A tryptophan on one of the target's helices lay at the heart of this site, with another tryptophan, a histidine and several charged side chains nearby. The target was a GIY-YIG domain-containing protein from Pseudomonadota, possibly a single domain of it, and the binder was a nanobody. Every structure and every shift in binding described here came from computer prediction, with nothing measured at the bench.

Target sequence: MRERTPCVYILASRPRGTLYIGVTSDLPGRLYQHRNGVTAGFVARYNVQRLVYFETCEAMDGAIAREKQLKRWHREWKLNLIERANPEWNDLASGLGIAEPLSPGD

Starting nanobody: QVQLQESGGGLVQAGGSLRLSCAASGSTFRIYNMGWYRQAPGKEREFVAGIPSSGSPSYADSVKGRFTISRDNDTVYLQMNSLKPEDTAVYYCAADAASKGGSGYPGLYWGQGTQVTVSS

In silico complex, binder last:
Amino acid sequence: MRERTPCVYILASRPRGTLYIGVTSDLPGRLYQHRNGVTAGFVARYNVQRLVYFETCEAMDGAIAREKQLKRWHREWKLNLIERANPEWNDLASGLGIAEPLSPGD
Amino acid sequence: QVQLQESGGGLVQAGGSLRLSCAASGSTFRIYNMGWYRQAPGKEREFVAGIPSSGSPSYADSVKGRFTISRDNDTVYLQMNSLKPEDTAVYYCAADAASKGGSGYPGLYWGQGTQVTVSS
């Protein structure tokens, strides 16, 4: 059983593309849901599935506060945050053992 | 921990100018972006202007052409010209920073705010 760790994460449609900011206590499980079409809404509508950034937090309250903070940031500051940790915009999900998602039309 | 100290707020007539300053201190932190947000009573805090350590500044549409942000190392300035009553707000300095020697996540740090009041 995998350890549940509060996380805030950022998905992108492509490098410097559309961003989605989310929070979860189970990042691998949440990504599986996003990539296999289980979750509806913004991610599905805009095909925003590449995990480009995440932070672990000690408590869910902290992760939620961080999510709200990041959602209010100027877009360029969010892009710079991502690029400092992940300059190539790599999909970080492969390091979590998550298979690449099925694209719409694939 | 990064500390931010604003100065330069005050009361000014419409059409007037003010210059805000903000100095960041924190010997173990690298400061990346610096800038200004503002919050009017009953409204959410909104972005005004920002400037990275290298690269071009950015501005909210409502202040383009009237405000100019500049930066000298870890001190940021906001020159506010052609002020309007709608610019009345508490202006907060903001900085995005990370520990130089650690692997901690970048944080967003806020000053205590400085009041800008533009009388009609």
């Amino acid at each position: 059983m995998r350890e549940r760790t509060p996380c805030v994460y950022i998905l992108a449609s492509r490098p410097r593309g559309t961003l989605y900011i989310g929070v979860t206590s189970d990042l691998p499980g949440r990504l599986y849901q996003h990539r296999n079409g289980v979750t509806a809404g913004f991610v599905a509508r805009y095909n925003v599935q590449r995990l480009v950034y995440f932070e672990t937090c000690e408590a869910m309250d902290g992760a939620i506060a961080r999510e709200k903070q990041l959602k209010r940031w100027h877009r360029e500051w969010k892009l710079n945050l991502i690029e400092r940790a992940n300059p190539e915009w790599n999909d970080l999900a492969s390091g979590l053992g998550i298979a690449e998602p099925l694209s719409p039309g694939d | 921990q990064v500390q931010l100290q604003e100065s330069g707020g005050g009361l000014v007539q419409a059409g007037g100018s003010l210059r805000l300053s903000c100095a960041a201190s924190g010997s173990t932190f690298r400061i990346y972006n610096m800038g200004w947000y503002r919050q009017a009573p009953g409204k959410e805090r909104e972005f005004v202007a920002g400037i990275p350590s290298s690269g071009s500044p950015s501005y909210a549409d409502s202040v383009k052409g009237r405000f100019t942000i500049s930066r000298d190392n870890d001190t940021v300035y906001l020159q506010m010209n052609s002020l309007k009553p709608e610019d009345t707000a508490v202006y907060y300095c903001a900085a995005d920073a990370a520990s130089k020697g650690g692997s901690g996540y970048p944080g967003l740090y806020w000053g205590q705010g400085t009041q800008v009041t533009v009388s009609s």

Numbering runs sequentially along each chain, without an antibody scheme. In the starting model, that central tryptophan, Trp77, was met by the nanobody's Asn33 in CDR1, Tyr37 in the framework, and Ala94 and Leu108 in CDR3. CDR3 also reached the target's Arg66, Trp73 and Arg84 and a strand carrying Glu55 and Thr56. Each round altered the nanobody and was compared with the parent, the best design up to that point.

## Round 1: Positions 32 and 94

Tyr32→Trp and Ala94→Ser together had a negative predicted effect. In the parent, Tyr32 lay against the target's Arg84 and Ala94 against its Trp77. The variant could not be placed reliably, so the bulkier ring and the new hydroxyl both remained suspects.

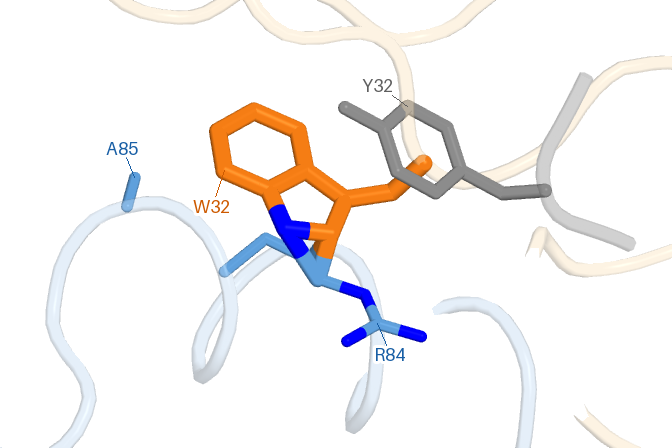
Tyr32→Trp near the target's Arg84 and Ala85, with the old side chain gray, the new one orange and target residues blue. These views use one predicted model apiece and draw its polar contacts as dashes; the text goes by what most predictions agree on, which may be fewer bonds.

## Round 2: Positions 32 and 108

With Tyr32→Asp and Leu108→Tyr, the nanobody was expected to be a weaker binder. Leu108 had nestled among the target's Gln69, Trp73 and Trp77, where a tyrosine might be too large. Aspartate could in principle pair with the target's Arg84, but no dependable model emerged to show it.

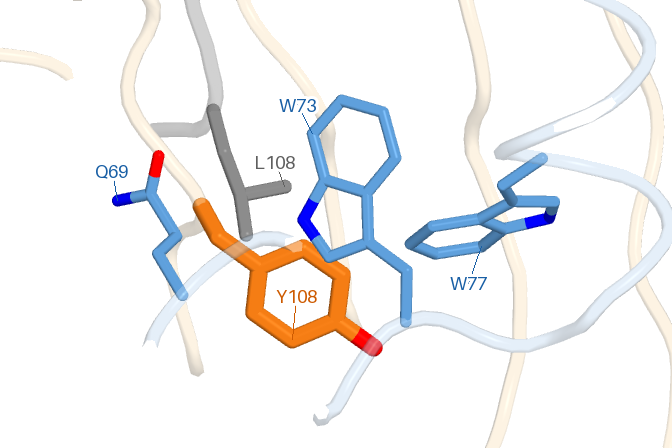
Leu108→Tyr beside the target's Gln69, Trp73 and Trp77.

## Round 3: Positions 33 and 108

The predicted effect of Asn33→Phe with Leu108→Arg was negative. Asn33 had rested on the target's Trp77 and hydrogen-bonded to its Asn80, a bond phenylalanine's side chain cannot make. Arginine brought charge to a largely hydrophobic contact. Either might have hurt, and the binding geometry was unresolved.

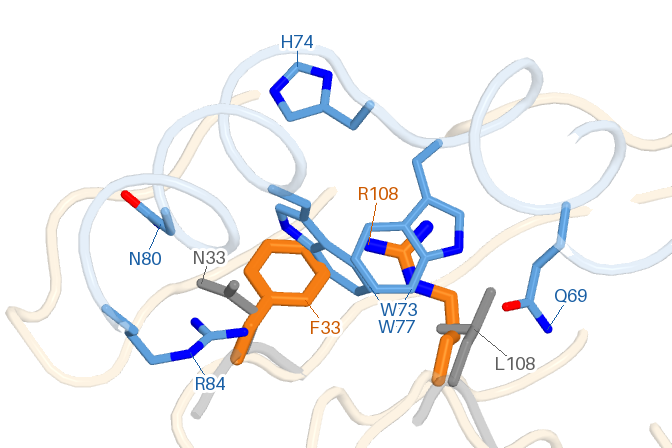
Leu108→Arg and Asn33→Phe laid onto the parent's pose, with the target's Gln69, Trp73, His74, Trp77, Asn80 and Arg84.

## Round 4: Positions 32 and 106

Tyr32→Val and Pro106→Tyr gave what was expected to be a weaker binder, with an uncertain placement. Pro106, in CDR3, had touched the target's Leu81 and bonded through its backbone to Arg66. The pair removed both a loop-stiffening ring and the aromatic face beside the target's Arg84, and their effects could not be separated.

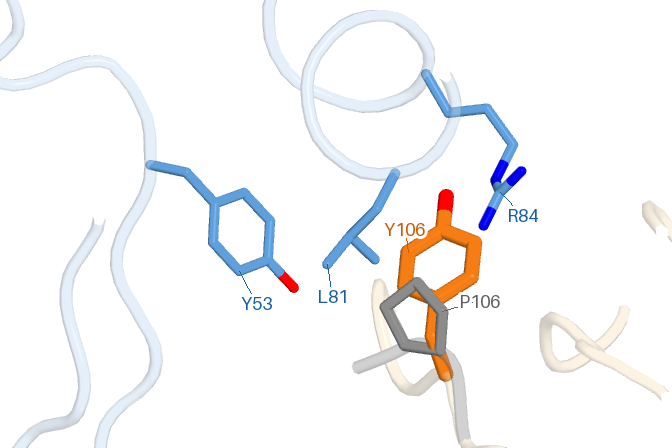
Pro106→Tyr laid onto the parent's pose near the target's Tyr53, Leu81 and Arg84.

## Round 5: Position 52

Pro52→Leu, in CDR2, had a positive predicted effect. The proline had made no consistent contact, whereas leucine reached the target's Glu76 and Asn80. Its longer side chain probably covered more of the helix, outweighing the loss of packing between the nanobody's Tyr37 and the target's Trp77. This variant became the parent.

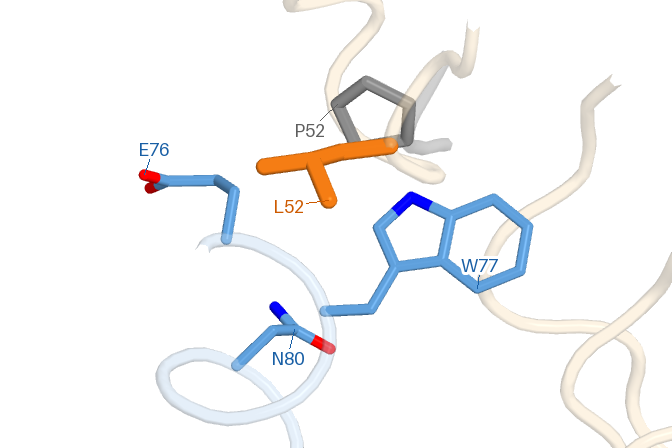
Pro52→Leu with the target's Glu76, Trp77 and Asn80.

## Round 6: Positions 50 and 105

Combining Gly50→Ala with Tyr105→Phe produced a strongly negative predicted effect and no trustworthy pose. Gly50, in CDR2, had only grazed the target's Trp77. Tyr105 had lain on the target's Glu55 and hydrogen-bonded to the backbone and side chain of Thr56. Losing its hydroxyl was a plausible cause, as was crowding by the new methyl group at 50.

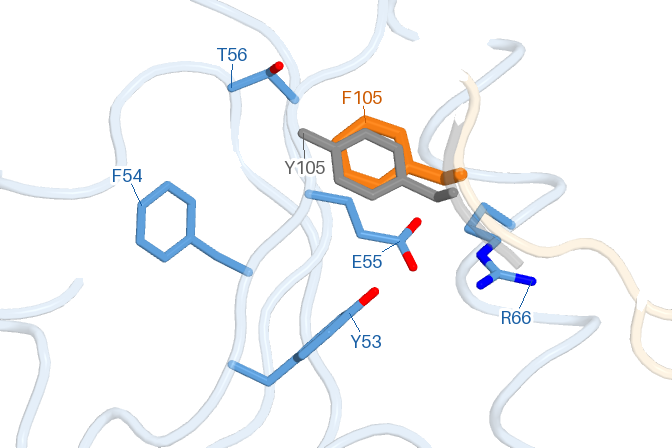
Tyr105→Phe among the target's Tyr53, Phe54, Glu55, Thr56 and Arg66.

## Round 7: Positions 34 and 107

The variant carrying Met34→Val and Gly107→Ile was expected to be a much weaker binder. Met34, in CDR1, had brushed the target's Trp77, and Gly107, in CDR3, had skimmed its Arg66, Gln69 and Trp73. Such faint contacts did not explain the result, and the variant's own position was unclear.

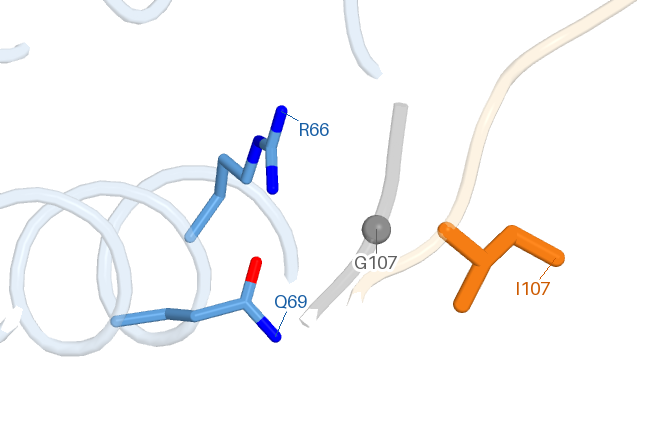
Gly107→Ile laid onto the parent's pose beside the target's Arg66 and Gln69.

## Round 8: Position 94

For Ala94→Gln alone, the predicted effect was sharply negative. Alanine's methyl group had sat against the target's Trp77. No convincing complex was found, but the result suggested little room there for a long, polar side chain.

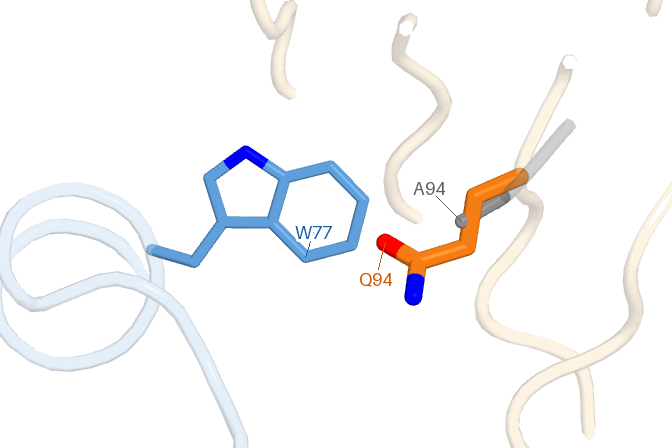
Ala94→Gln next to the target's Trp77.

## Round 9: Positions 107 and 108

Gly107→Asp and Leu108→Ile yielded a design expected to be a stronger binder. Where glycine had scarcely met the target, aspartate formed a salt bridge with Arg66. Isoleucine kept leucine's packing on the target's Trp73 and Trp77 but gave up Gln69. Elsewhere, the nanobody's Tyr37 lost its hydrogen bonds to the target backbone at Arg72 and His74, and Ala94 no longer packed against Trp77. The charge pair was an appealing explanation, though neither change was tested alone. Both passed into the new parent.

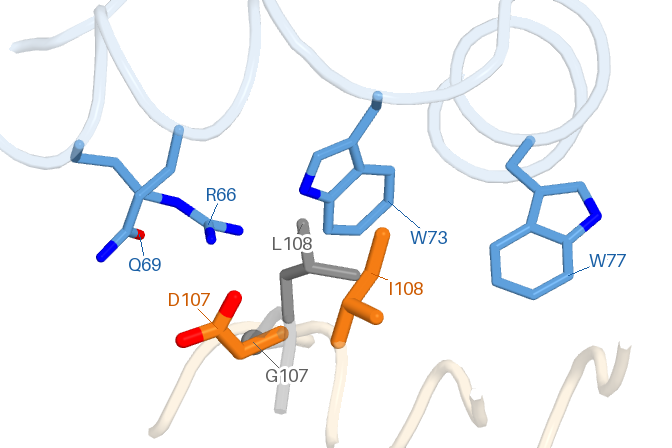
Leu108→Ile and Gly107→Asp with the target's Arg66, Gln69, Trp73 and Trp77.

## Round 10: Position 96

The predicted effect of Asp96→Glu, in CDR3, was positive. Both acids lay against the target's Trp73 and Trp77 and formed a salt bridge with its Arg84, so the contacts alone did not account for the gain. The extra methylene may have let the charge reach its partner more comfortably. Glu96 was carried forward.

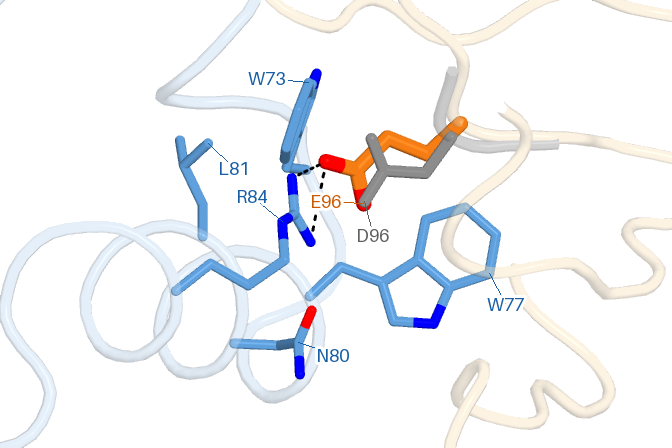
Asp96→Glu among the target's Trp73, Trp77, Asn80, Leu81 and Arg84.

## Round 11: Position 33

Asn33→His was expected to make a far weaker binder, and its placement was unreliable. Histidine can form hydrogen bonds, but its ring may not have fitted where the compact amide both touched the target's Trp77 and bonded to Asn80.

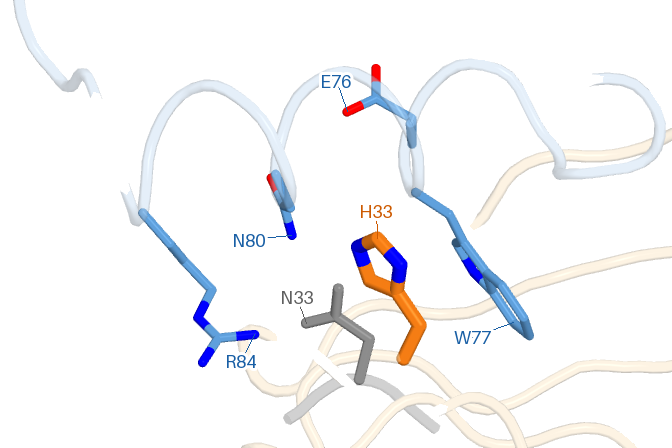
Asn33→His near the target's Glu76, Trp77, Asn80 and Arg84.

## Round 12: Position 58

With Ser58→Asp in CDR2, the nanobody was expected to be a stronger binder. Aspartate preserved serine's hydrogen bond to the target's His74 and added packing against His74 and Glu76, while the nanobody's Leu52 lost touch with Glu76. A carboxylate is a good acceptor for histidine, which perhaps offset the nearness of another acid. The parent now included Asp58.

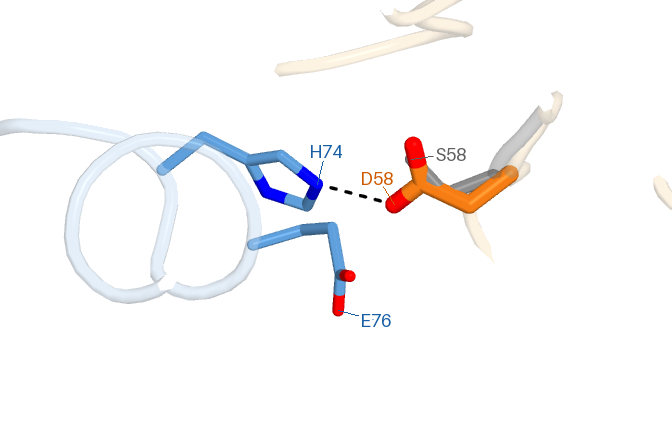
Ser58→Asp beside the target's His74 and Glu76.

## Round 13: Position 107

Asp107→Trp had a large negative predicted effect. It removed the acid that had paired with the target's Arg66 and put a bulky ring in its place. No firm pose resulted, so lost charge and crowding could not be told apart. Either would also fit the suggestion from round 7 that large hydrophobic groups were unsuited here.

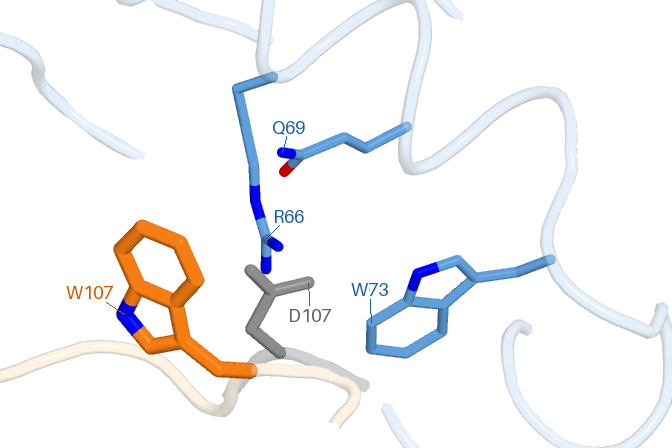
Asp107→Trp laid onto the parent's pose near the target's Arg66, Gln69 and Trp73.

## Round 14: Position 105

After Tyr105→Glu, the design was expected to be a much weaker binder. Tyrosine had rested on the target's Glu55 and bonded to the Thr56 backbone. With glutamate the pose shifted, and the new residue formed a salt bridge with the target's Arg4 and hydrogen bonds to Ser25 and the Asp26 backbone. The nanobody's Asp107 lost its bridge to Arg66. An acid was probably a poor neighbour for Glu55, and the new polar contacts did not compensate.

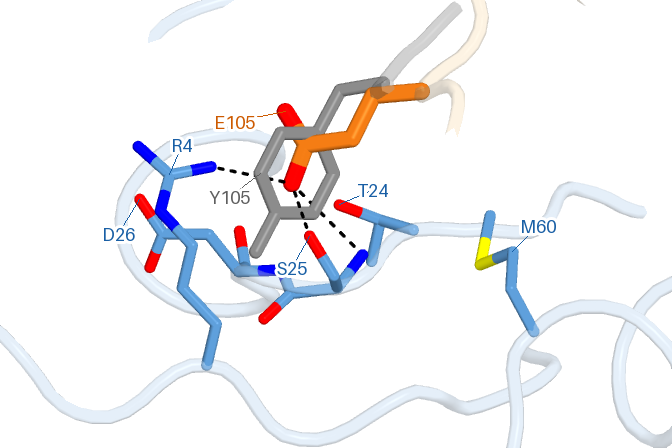
Tyr105→Glu with the parent laid onto the new pose, beside the target's Arg4, Thr24, Ser25, Asp26 and Met60.

## Round 15: Position 108

Ile108→Val was conservative on paper, yet its predicted effect was strongly negative. Isoleucine had spanned the target's Trp73 and Trp77. Valine, one carbon smaller, may have fallen short of filling the space that leucine and isoleucine could both occupy, although the model was too uncertain to show this.

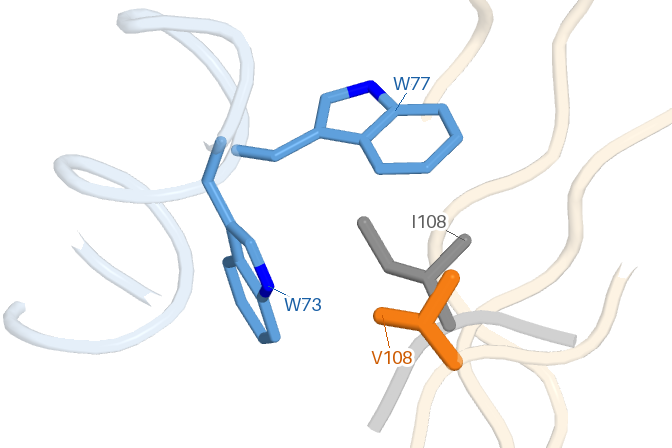
Ile108→Val laid onto the parent's pose against the target's Trp73 and Trp77.

## Round 16: Position 33

Asn33→Leu left a design expected to be a far weaker binder, without a well-defined complex. Leucine resembles asparagine in shape but offers no side-chain hydrogen bond to the target's Asn80. Hydrophobic contact with Trp77 was apparently no substitute.

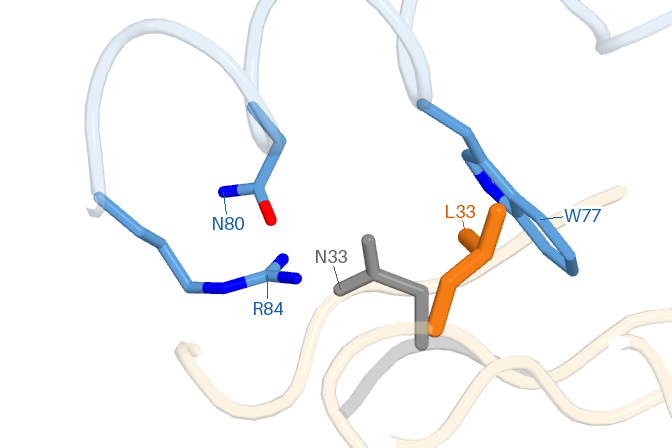
Asn33→Leu laid onto the parent's pose with the target's Trp77, Asn80 and Arg84.

## Round 17: Position 106

A markedly negative effect was predicted for Pro106→Gly. The backbone hydrogen bond to the target's Arg66 survived, but the packing on Leu81 disappeared, and the nanobody's Leu52 regaining contact with Glu76 did not make up for it. Proline probably supplied both a snug nonpolar surface and a rigid loop.

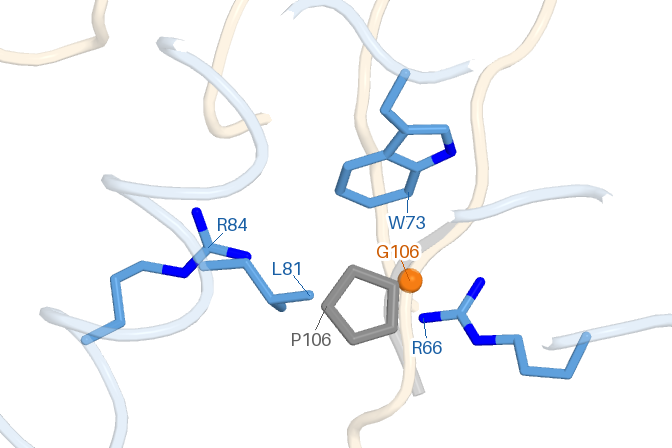
Pro106→Gly among the target's Arg66, Trp73, Leu81 and Arg84.

## Round 18: Position 33

For Asn33→Gln, the predicted effect was negative, though milder than for histidine or leucine. Glutamine packed against the target's Trp77 and Asn80, but its hydrogen bond went to the Trp77 backbone instead of Asn80. The nanobody's Tyr105 regained a bond to Thr56, while Asp58 lost its packing on His74 and sat close to the like-charged Glu76. The amide's length seemed to matter as well as its chemistry.

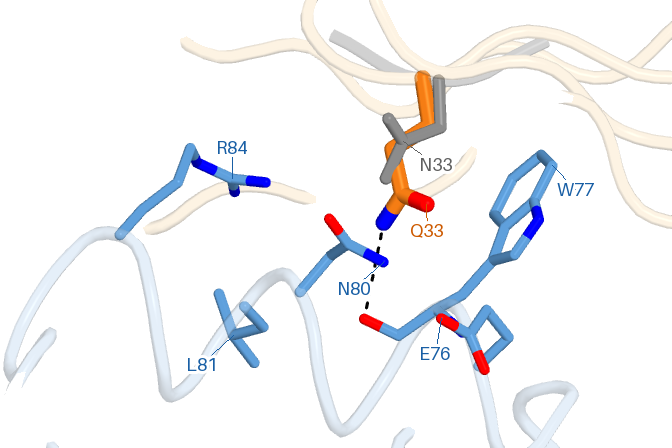
Asn33→Gln with the target's Glu76, Trp77, Asn80, Leu81 and Arg84.

## The best design and the target's preferences

The round 12 design was the best overall, carrying Pro52→Leu, Ser58→Asp, Asp96→Glu, Gly107→Asp and Leu108→Ile. It was expected to be a much stronger binder than the starting nanobody, and its interface was modelled with confidence.

Final nanobody: QVQLQESGGGLVQAGGSLRLSCAASGSTFRIYNMGWYRQAPGKEREFVAGILSSGSPDYADSVKGRFTISRDNDTVYLQMNSLKPEDTAVYYCAAEAASKGGSGYPDIYWGQGTQVTVSS

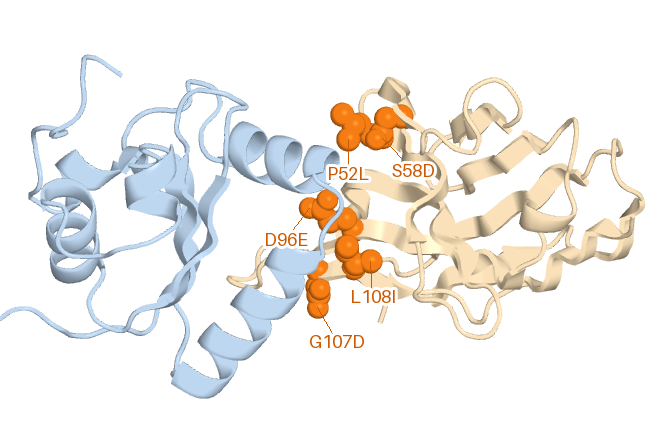
The whole final complex, with the target pale blue, the nanobody pale orange and side chains that differ from the start as orange spheres.

The predictions favored close packing on the target's Trp73 and Trp77, surrounded by acids matched to its arginines and histidine. At the centre, that meant a medium-sized aliphatic residue at nanobody position 108, with isoleucine preferred to valine, and a short amide at 33 to touch Trp77 and bond to Asn80. Around them, Glu96 paired with the target's Arg84, Asp107 with Arg66 and Asp58 with His74, while Leu52 added packing on Asn80.

The models also favored keeping the nanobody's Tyr105 against the target's strand and Pro106 against Leu81. Its Tyr32 and Phe47 stayed on the target's Arg84 and His74, though neither was tested alone. The predictions argued against rings, leucine or a longer amide at 33, glutamine at 94, an acid at 105, glycine at 106, bulky hydrophobic groups at 107 and any shortening of Ile108.